The target is a SpoIIAA-like protein from Mariprofundus.

Target sequence: MPHSIVWEPEGIFRAFSGIVSGEEILESNLVLYDDVRFESARYIINNFTEISGHAIEPDHLSAFASTDEMISQLKHEFKIALIVPQDAYVGLARRLCAITNNKLFEYRIFNTVDDARKWVKISSE

Starting nanobody, numbered sequentially along the chain: EVQLVESGGGLVQTGDSLRLSCAASGSTSDPMLSAWFRQAPGKQRELVARVMRSGNTAYADFAKVRFTISRDTAKQTVYLQMSSLRPEDTAVYYCAVLGLFDLYWGQGTQVTVSS

Modelled complex:
Amino acid sequence: MPHSIVWEPEGIFRAFSGIVSGEEILESNLVLYDDVRFESARYIINNFTEISGHAIEPDHLSAFASTDEMISQLKHEFKIALIVPQDAYVGLARRLCAITNNKLFEYRIFNTVDDARKWVKISSE
Amino acid sequence: EVQLVESGGGLVQTGDSLRLSCAASGSTSDPMLSAWFRQAPGKQRELVARVMRSGNTAYADFAKVRFTISRDTAKQTVYLQMSSLRPEDTAVYYCAVLGLFDLYWGQGTQVTVSS
């Protein structure tokens, strides 16, 4: 159906498919943040390369940013990789990155899983 | 439309306790997250405590021992029990509730702790 979640020893790999709604992402985020494994997770890799479309609105972006701000205040450094399939989706991902306002969640956009995995293995400053 | 009304603030002395309430009115299904924030003059708004839909709670370091967040789902109310209050707890306390994709804020209730 809409997405899969794989918990890895140090992080999370989440892959979306089909048409992705803002509600799906927000609900998934809150489930992940409420999981005990999230406390030790250092990254999440969000793979959007297989989606066929999205229904993400500006209010959804604001909700993502606000939720992340609420959660980040109680967490160590955490990397958020956004793997987008093409230039058309990069603008949406950049809008999300621009409205986030916390130092502990670091967001970065990638074209490939390999590049995202290289980045999440880099030690925090 | 959801409206949040905070109450229970006021002027108290160091060492006192207060219980803040945040009553939600309007149409919201079980909120995904409810939280209390505070903002002291000249400072950024900071998280005090949150409670997830599951009932799981988390607290800022300054609140872990002295404050308790809870909720009454039937009354659509979120509480913040504050004890052993200190002058540095002086702030406007805001309730926040996250529904499915809507974030709602209350207008705040002042807490002032004197020496």

All structures and outcomes here are computed, with binding judged from modelled interfaces rather than measured.

The first trial puts lysine in place of the nanobody's Met52, a CDR2 residue resting against the target's Leu30 and Asp34. The mutation is predicted to be harmful, and no reliable binding pose emerges. Despite the acid nearby, this partly nonpolar site probably suits a charged tip poorly.

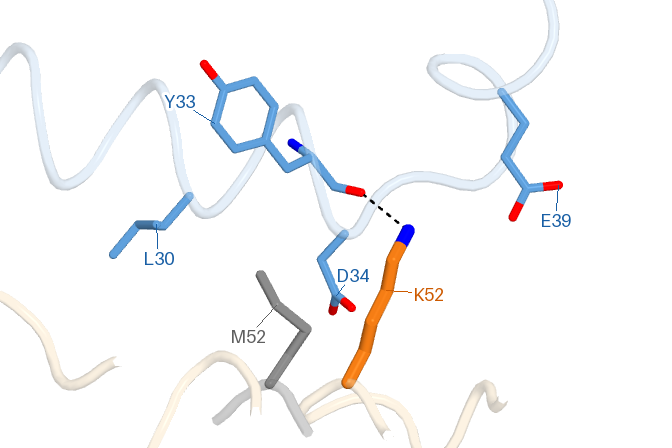
Lysine (orange) in place of Met52 (gray), with the target's Leu30, Tyr33, Asp34 and Glu39 in blue. Throughout, dashed lines are the polar contacts of just the one model drawn; the text counts only contacts that most of the models share.

Next come tyrosine in place of Ser54, serine in place of Asn56, glycine in place of Leu98 and valine in place of Leu103. The first two originals hydrogen-bond to the target's Asp34, while the CDR3 leucines touch its Thr67 and Met70, respectively. The variant ranks worse and has no dependable pose. Disturbing polar contacts and trimming nonpolar ones could both contribute.

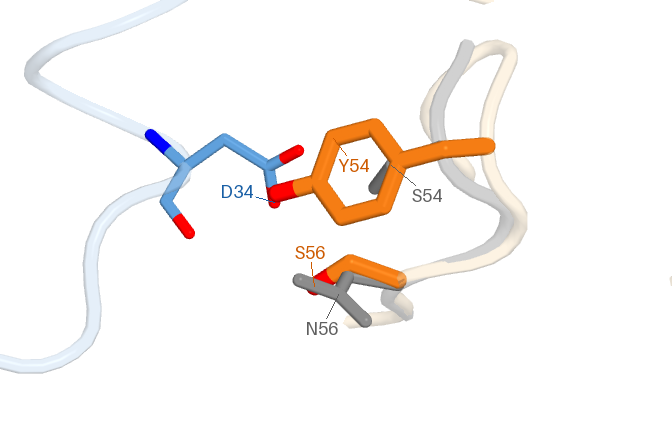
Tyrosine in place of Ser54 and serine in place of Asn56 near target Asp34, overlaid on the earlier pose.

The third trial has leucine in place of both Met32, which lies in CDR1 against the target's Leu26, Glu27 and Leu30, and Ala58, which grazes its Leu74. The pair is predicted to be harmful. The pose is uncertain, leaving no contacts to explain why.

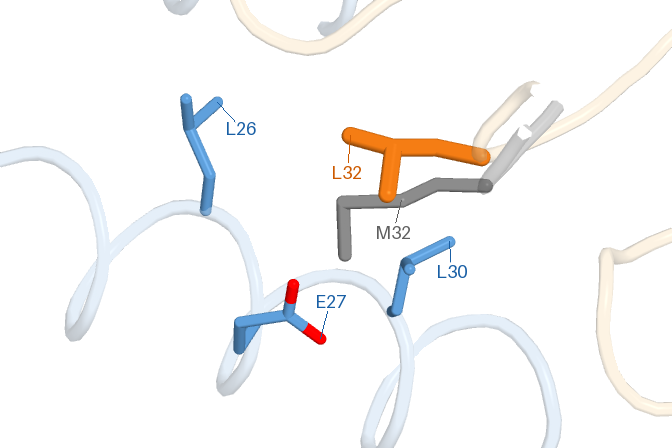
Leucine in place of Met32, with target Leu26, Glu27 and Leu30.

Another trial combines tyrosine in place of both Met32 and Met52 with asparagine in place of Leu100 and arginine in place of Phe101. The latter two originals touch the target's Glu23, with the leucine also reaching Glu27 and the phenylalanine His60. The set is predicted to be harmless but no improvement. Tyr32 hydrogen-bonds to target Glu27, Tyr52 reaches target Tyr33 and Ile71, and Arg101 forms a salt bridge with target Glu23. Asn100 makes little contact, so gains and losses may cancel.

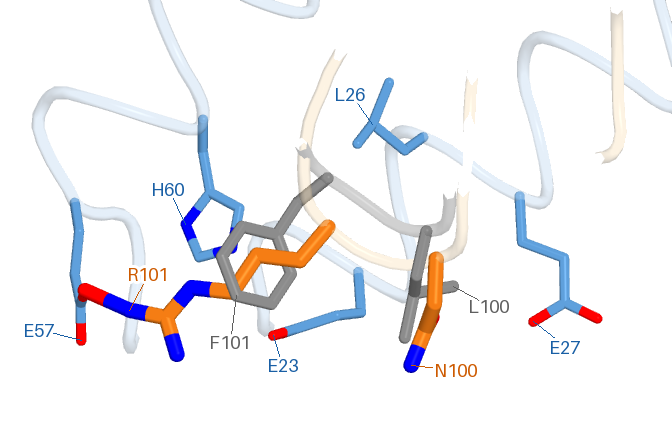
Arginine in place of Phe101 and asparagine in place of Leu100, near target Glu23, Leu26, Glu27 and His60.

Aspartate in place of Asn56, a hydrogen-bonding partner of target Asp34, is paired with methionine in place of Leu100, which lies against target Glu23 and Glu27. This ranks worse, with no convincing pose. Repulsion between the aspartates is plausible, though the methionine may share responsibility.

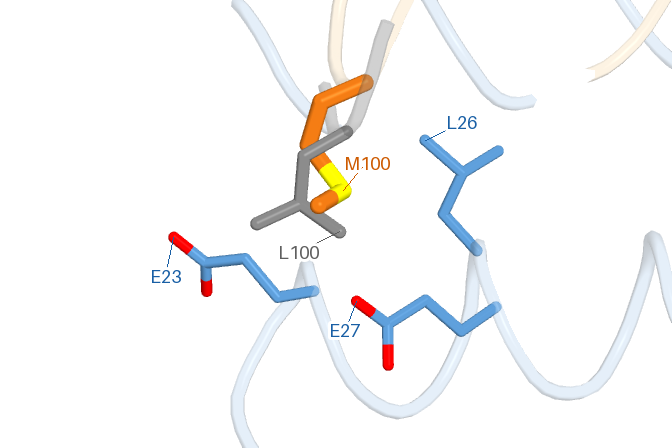
Methionine in place of Leu100, with target Glu23, Leu26 and Glu27.

The next trial puts alanine in place of Ser54, the other partner of target Asp34, and phenylalanine in place of Leu103, which touches target Met70. The ranking hardly moves. Ala54 only brushes Asp34, while Phe103 covers the target's Ser66 as well as Met70. Extra packing may offset the lost hydrogen bond.

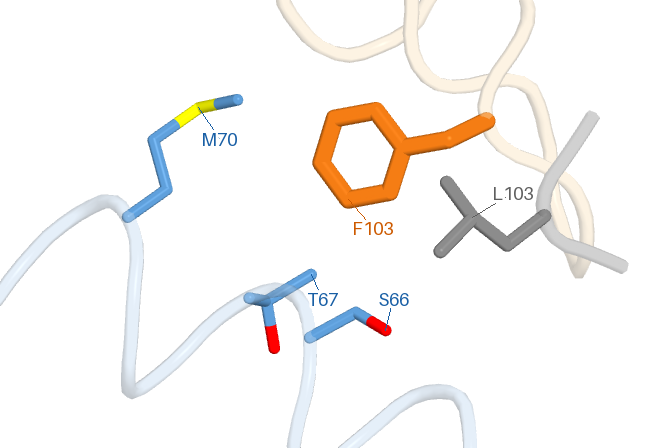
Phenylalanine in place of Leu103, with target Ser66, Thr67 and Met70.

Phenylalanine in place of Met52 and arginine in place of Asn56 then change two residues that meet the target's Asp34. Together they are predicted to be helpful, and this design becomes the running best. Phe52 settles against the target's Tyr33, Asp34 and Ile71. Arg56 hydrogen-bonds to the target backbone at Tyr33 and Asp34 and forms salt bridges with Asp34 and Glu39. Aromatic packing and complementary charge are both plausible contributors.

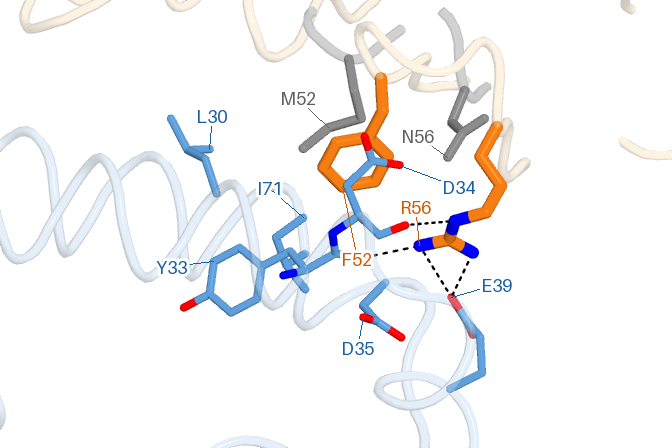
Arginine in place of Asn56 and phenylalanine in place of Met52, near target Tyr33, Asp34, Glu39 and Ile71.

On this new background, tyrosine in place of Ser54 is tried alone, replacing the serine that bonds to target Asp34. It ranks worse and cannot be placed reliably. The ring is probably too large for so close an approach.

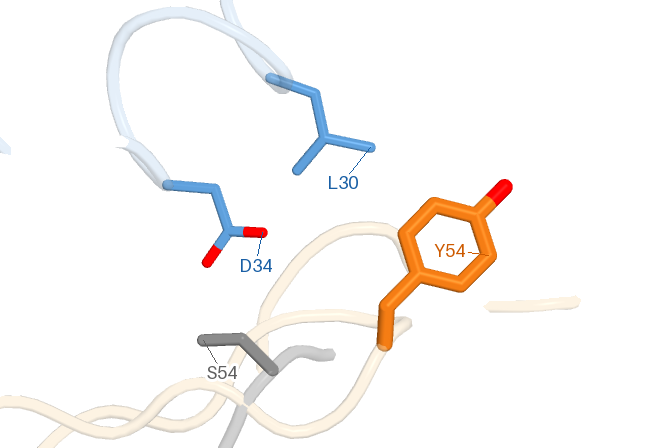
Tyrosine in place of Ser54, with target Leu30 and Asp34.

The following trial brings threonine in place of Leu33, arginine in place of both Ser54 and Leu98, and isoleucine in place of Leu103. The serine bonds to target Asp34, and the leucines collectively cover the target's Leu30, Ser66, Thr67 and Met70. The combination is predicted to be very harmful and yields no trustworthy pose. Bulk at position 54 is one suspect, but no mutation is isolated.

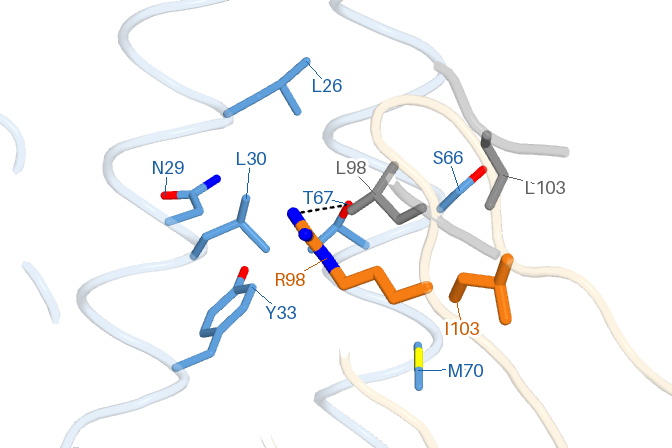
Arginine in place of Leu98 and isoleucine in place of Leu103, near target Leu30, Ser66, Thr67 and Met70.

Glutamine in place of Ala58 lengthens a CDR2 side chain that only skims the target's Leu74. This single mutation ranks far better and joins the running best. Gln58 hydrogen-bonds to target Glu39, while the nanobody's Phe37 and Leu100 gain contact with target Gln73 and Leu26, respectively. The amide probably reaches a polar partner that alanine cannot.

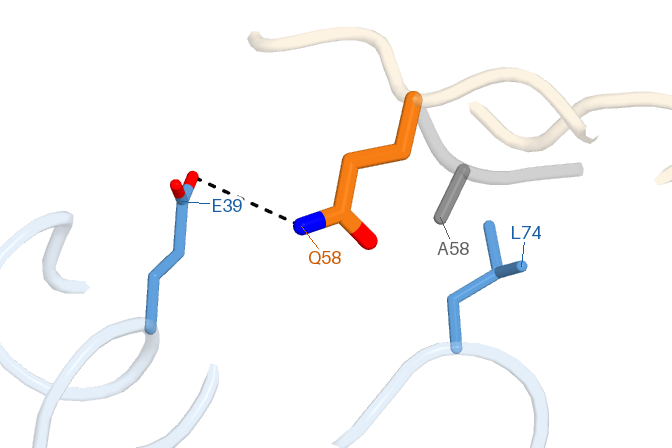
Glutamine in place of Ala58, with target Glu39 and Leu74.

Asparagine in place of Ser54 alters a residue now bonding to target Asp34 through both backbone and side chain. It ranks far worse. Asn54 retains a hydrogen bond to that aspartate's backbone, but the nanobody's Phe52 loses touch with Asp34, as Phe37 does with target Gln73. Even modest added bulk seems to unsettle the fit.

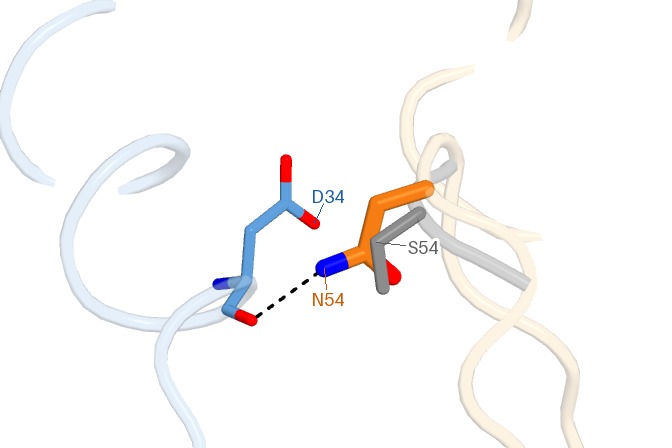
Asparagine in place of Ser54, with target Asp34.

Next are phenylalanine in place of Arg56, which forms salt bridges with target Asp34 and Glu39, and lysine in place of Leu100, which rests on target Leu26 and Glu27. The prediction is that the pair is very harmful. Phe56 scarcely meets the acids and Lys100 finds no stable partner, so lost polar bonds and lost packing may both matter.

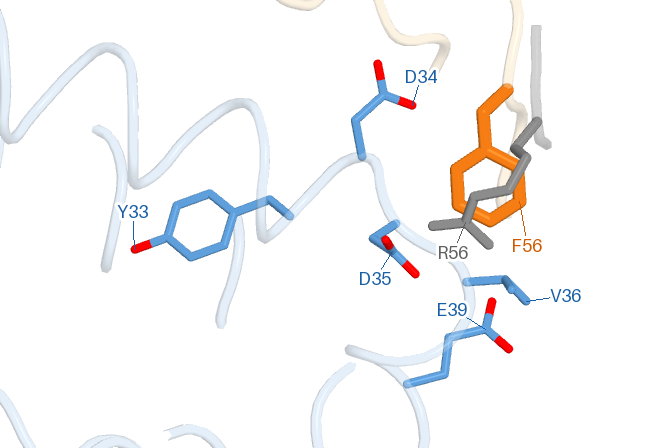
Phenylalanine in place of Arg56, near target Asp34, Val36 and Glu39.

Aspartate in place of Ser54 again changes the hydrogen-bonding partner of target Asp34. The design ranks far worse, without a credible pose. Like-charge repulsion probably compounds the problem of size.

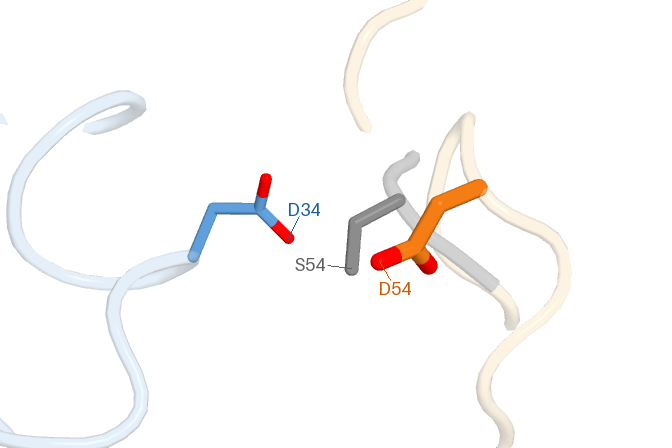
Aspartate in place of Ser54, with target Asp34.

Tyrosine in place of Met32 now accompanies arginine in place of Leu98. In the running best, the methionine touches the target's Leu30 and Thr67, and the leucine its Thr67 and Met70. The pair is predicted to be helpful, and both are carried forward. Tyr32 hydrogen-bonds to target Glu27, Arg98 does so to target Ser66 and Thr67, and both lie against Leu30. Each seems to combine nonpolar packing with a well-placed polar tip. Both appeared earlier in sets that brought no gain, so a set's outcome need not apply to each member.

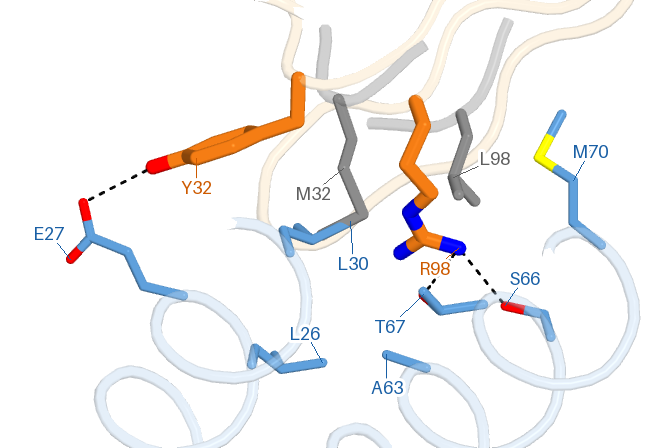
Tyrosine in place of Met32 and arginine in place of Leu98, near target Glu27, Leu30, Ser66 and Thr67.

The next trial has isoleucine in place of both Asp30 and Leu33, threonine in place of Gly99 and leucine in place of Phe101. The nanobody's Asp30 has no lasting contact, Leu33 touches target Met70, Gly99 grazes target Leu30, and Phe101 meets target Glu23, Leu26 and His60. This ranks better and becomes the running best. Ile33 spans the target's Leu30, Met70 and Ile71, whereas the other new residues make little or no contact. Broader hydrophobic packing is a reasonable explanation, though removing a negative charge near an acidic target could also help.

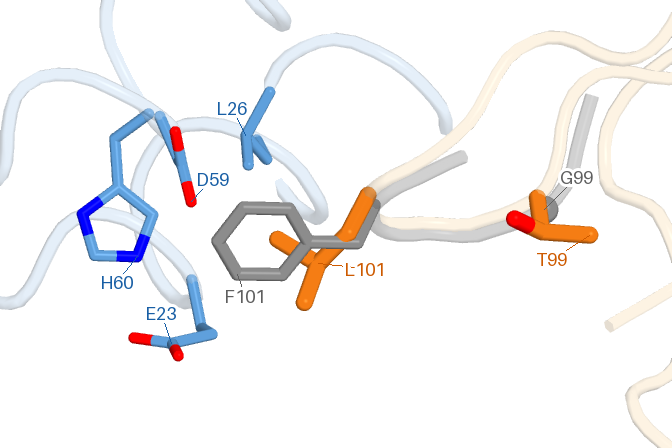
Leucine in place of Phe101 and threonine in place of Gly99, near target Glu23, Leu26, Asp59 and His60.

Isoleucine in place of Ser54, still bonded to target Asp34, comes with glutamine in place of Ala96, which lightly touches target Met70. The variant ranks worse. Ile54 keeps the backbone hydrogen bond but lacks the hydroxyl, and Gln96 adds little. Despite some new contacts elsewhere, framework residues Phe37 and Leu47 lose their hold on target Met70 and Gln73, respectively, suggesting a shifted fit.

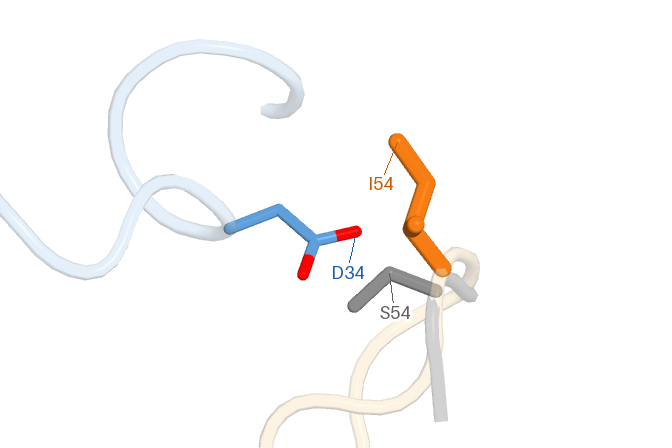
Isoleucine in place of Ser54, with target Asp34.

Tyrosine in place of Arg53, which only brushes target Asp34, is combined with histidine in place of Arg56, which bonds to the target's backbone and Glu39. The mutations are predicted to be harmless, but offer no gain and are not kept. Tyr53 stays peripheral, while His56 hydrogen-bonds to the target's Asp34 backbone and Glu39. Suitable hydrogen bonding may therefore stand in for the salt bridge.

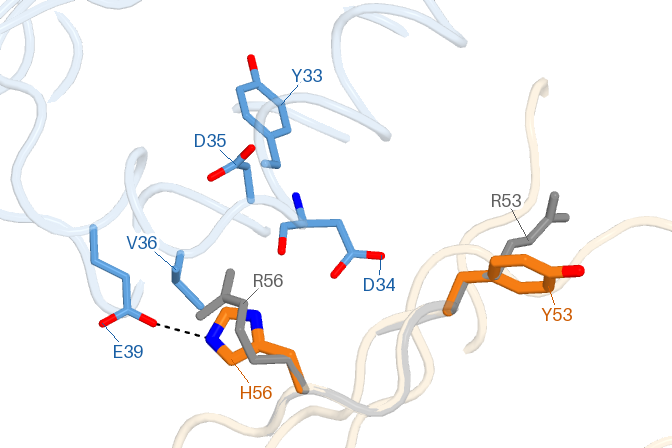
Histidine in place of Arg56 and tyrosine in place of Arg53, near target Tyr33, Asp34, Val36 and Glu39.

The best design overall comes from the fifteenth trial. It ranks far better than the start, has a confidently modelled interface, and carries the new residues Ile30, Tyr32, Ile33, Phe52, Arg56, Gln58, Arg98, Thr99 and Leu101.

Final sequence: EVQLVESGGGLVQTGDSLRLSCAASGSTSIPYISAWFRQAPGKQRELVARVFRSGRTQYADFAKVRFTISRDTAKQTVYLQMSSLRPEDTAVYYCAVRTLLDLYWGQGTQVTVSS

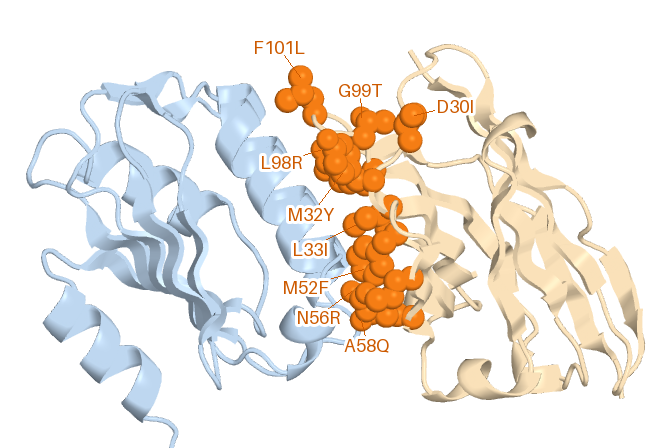
The final complex, with the target pale blue, the nanobody pale orange and its changed side chains as orange spheres.

Against this target, the predictions favor covering the helical surface around its Leu30, Met70 and Ile71 with nonpolar side chains, here the nanobody's Ile33, Phe37, Phe52 and Leu103. Its Leu47 and Leu100 extend that packing toward target Leu74 and Leu26, and Arg50 bonds to the target backbone at Met70 and Ile71. Around this core, they favor hydrogen-bond donors with the right reach: Tyr32 for target Glu27, Arg98 for Ser66 and Thr67, arginine or histidine at 56 for the Asp34 backbone and Glu39, and Gln58 for Glu39, the clearest individual gain. Position 54 should stay small, preferably serine. The predictions discourage bulk there, lysine at 52, acids facing target Asp34 and, less certainly, a purely nonpolar residue at 56.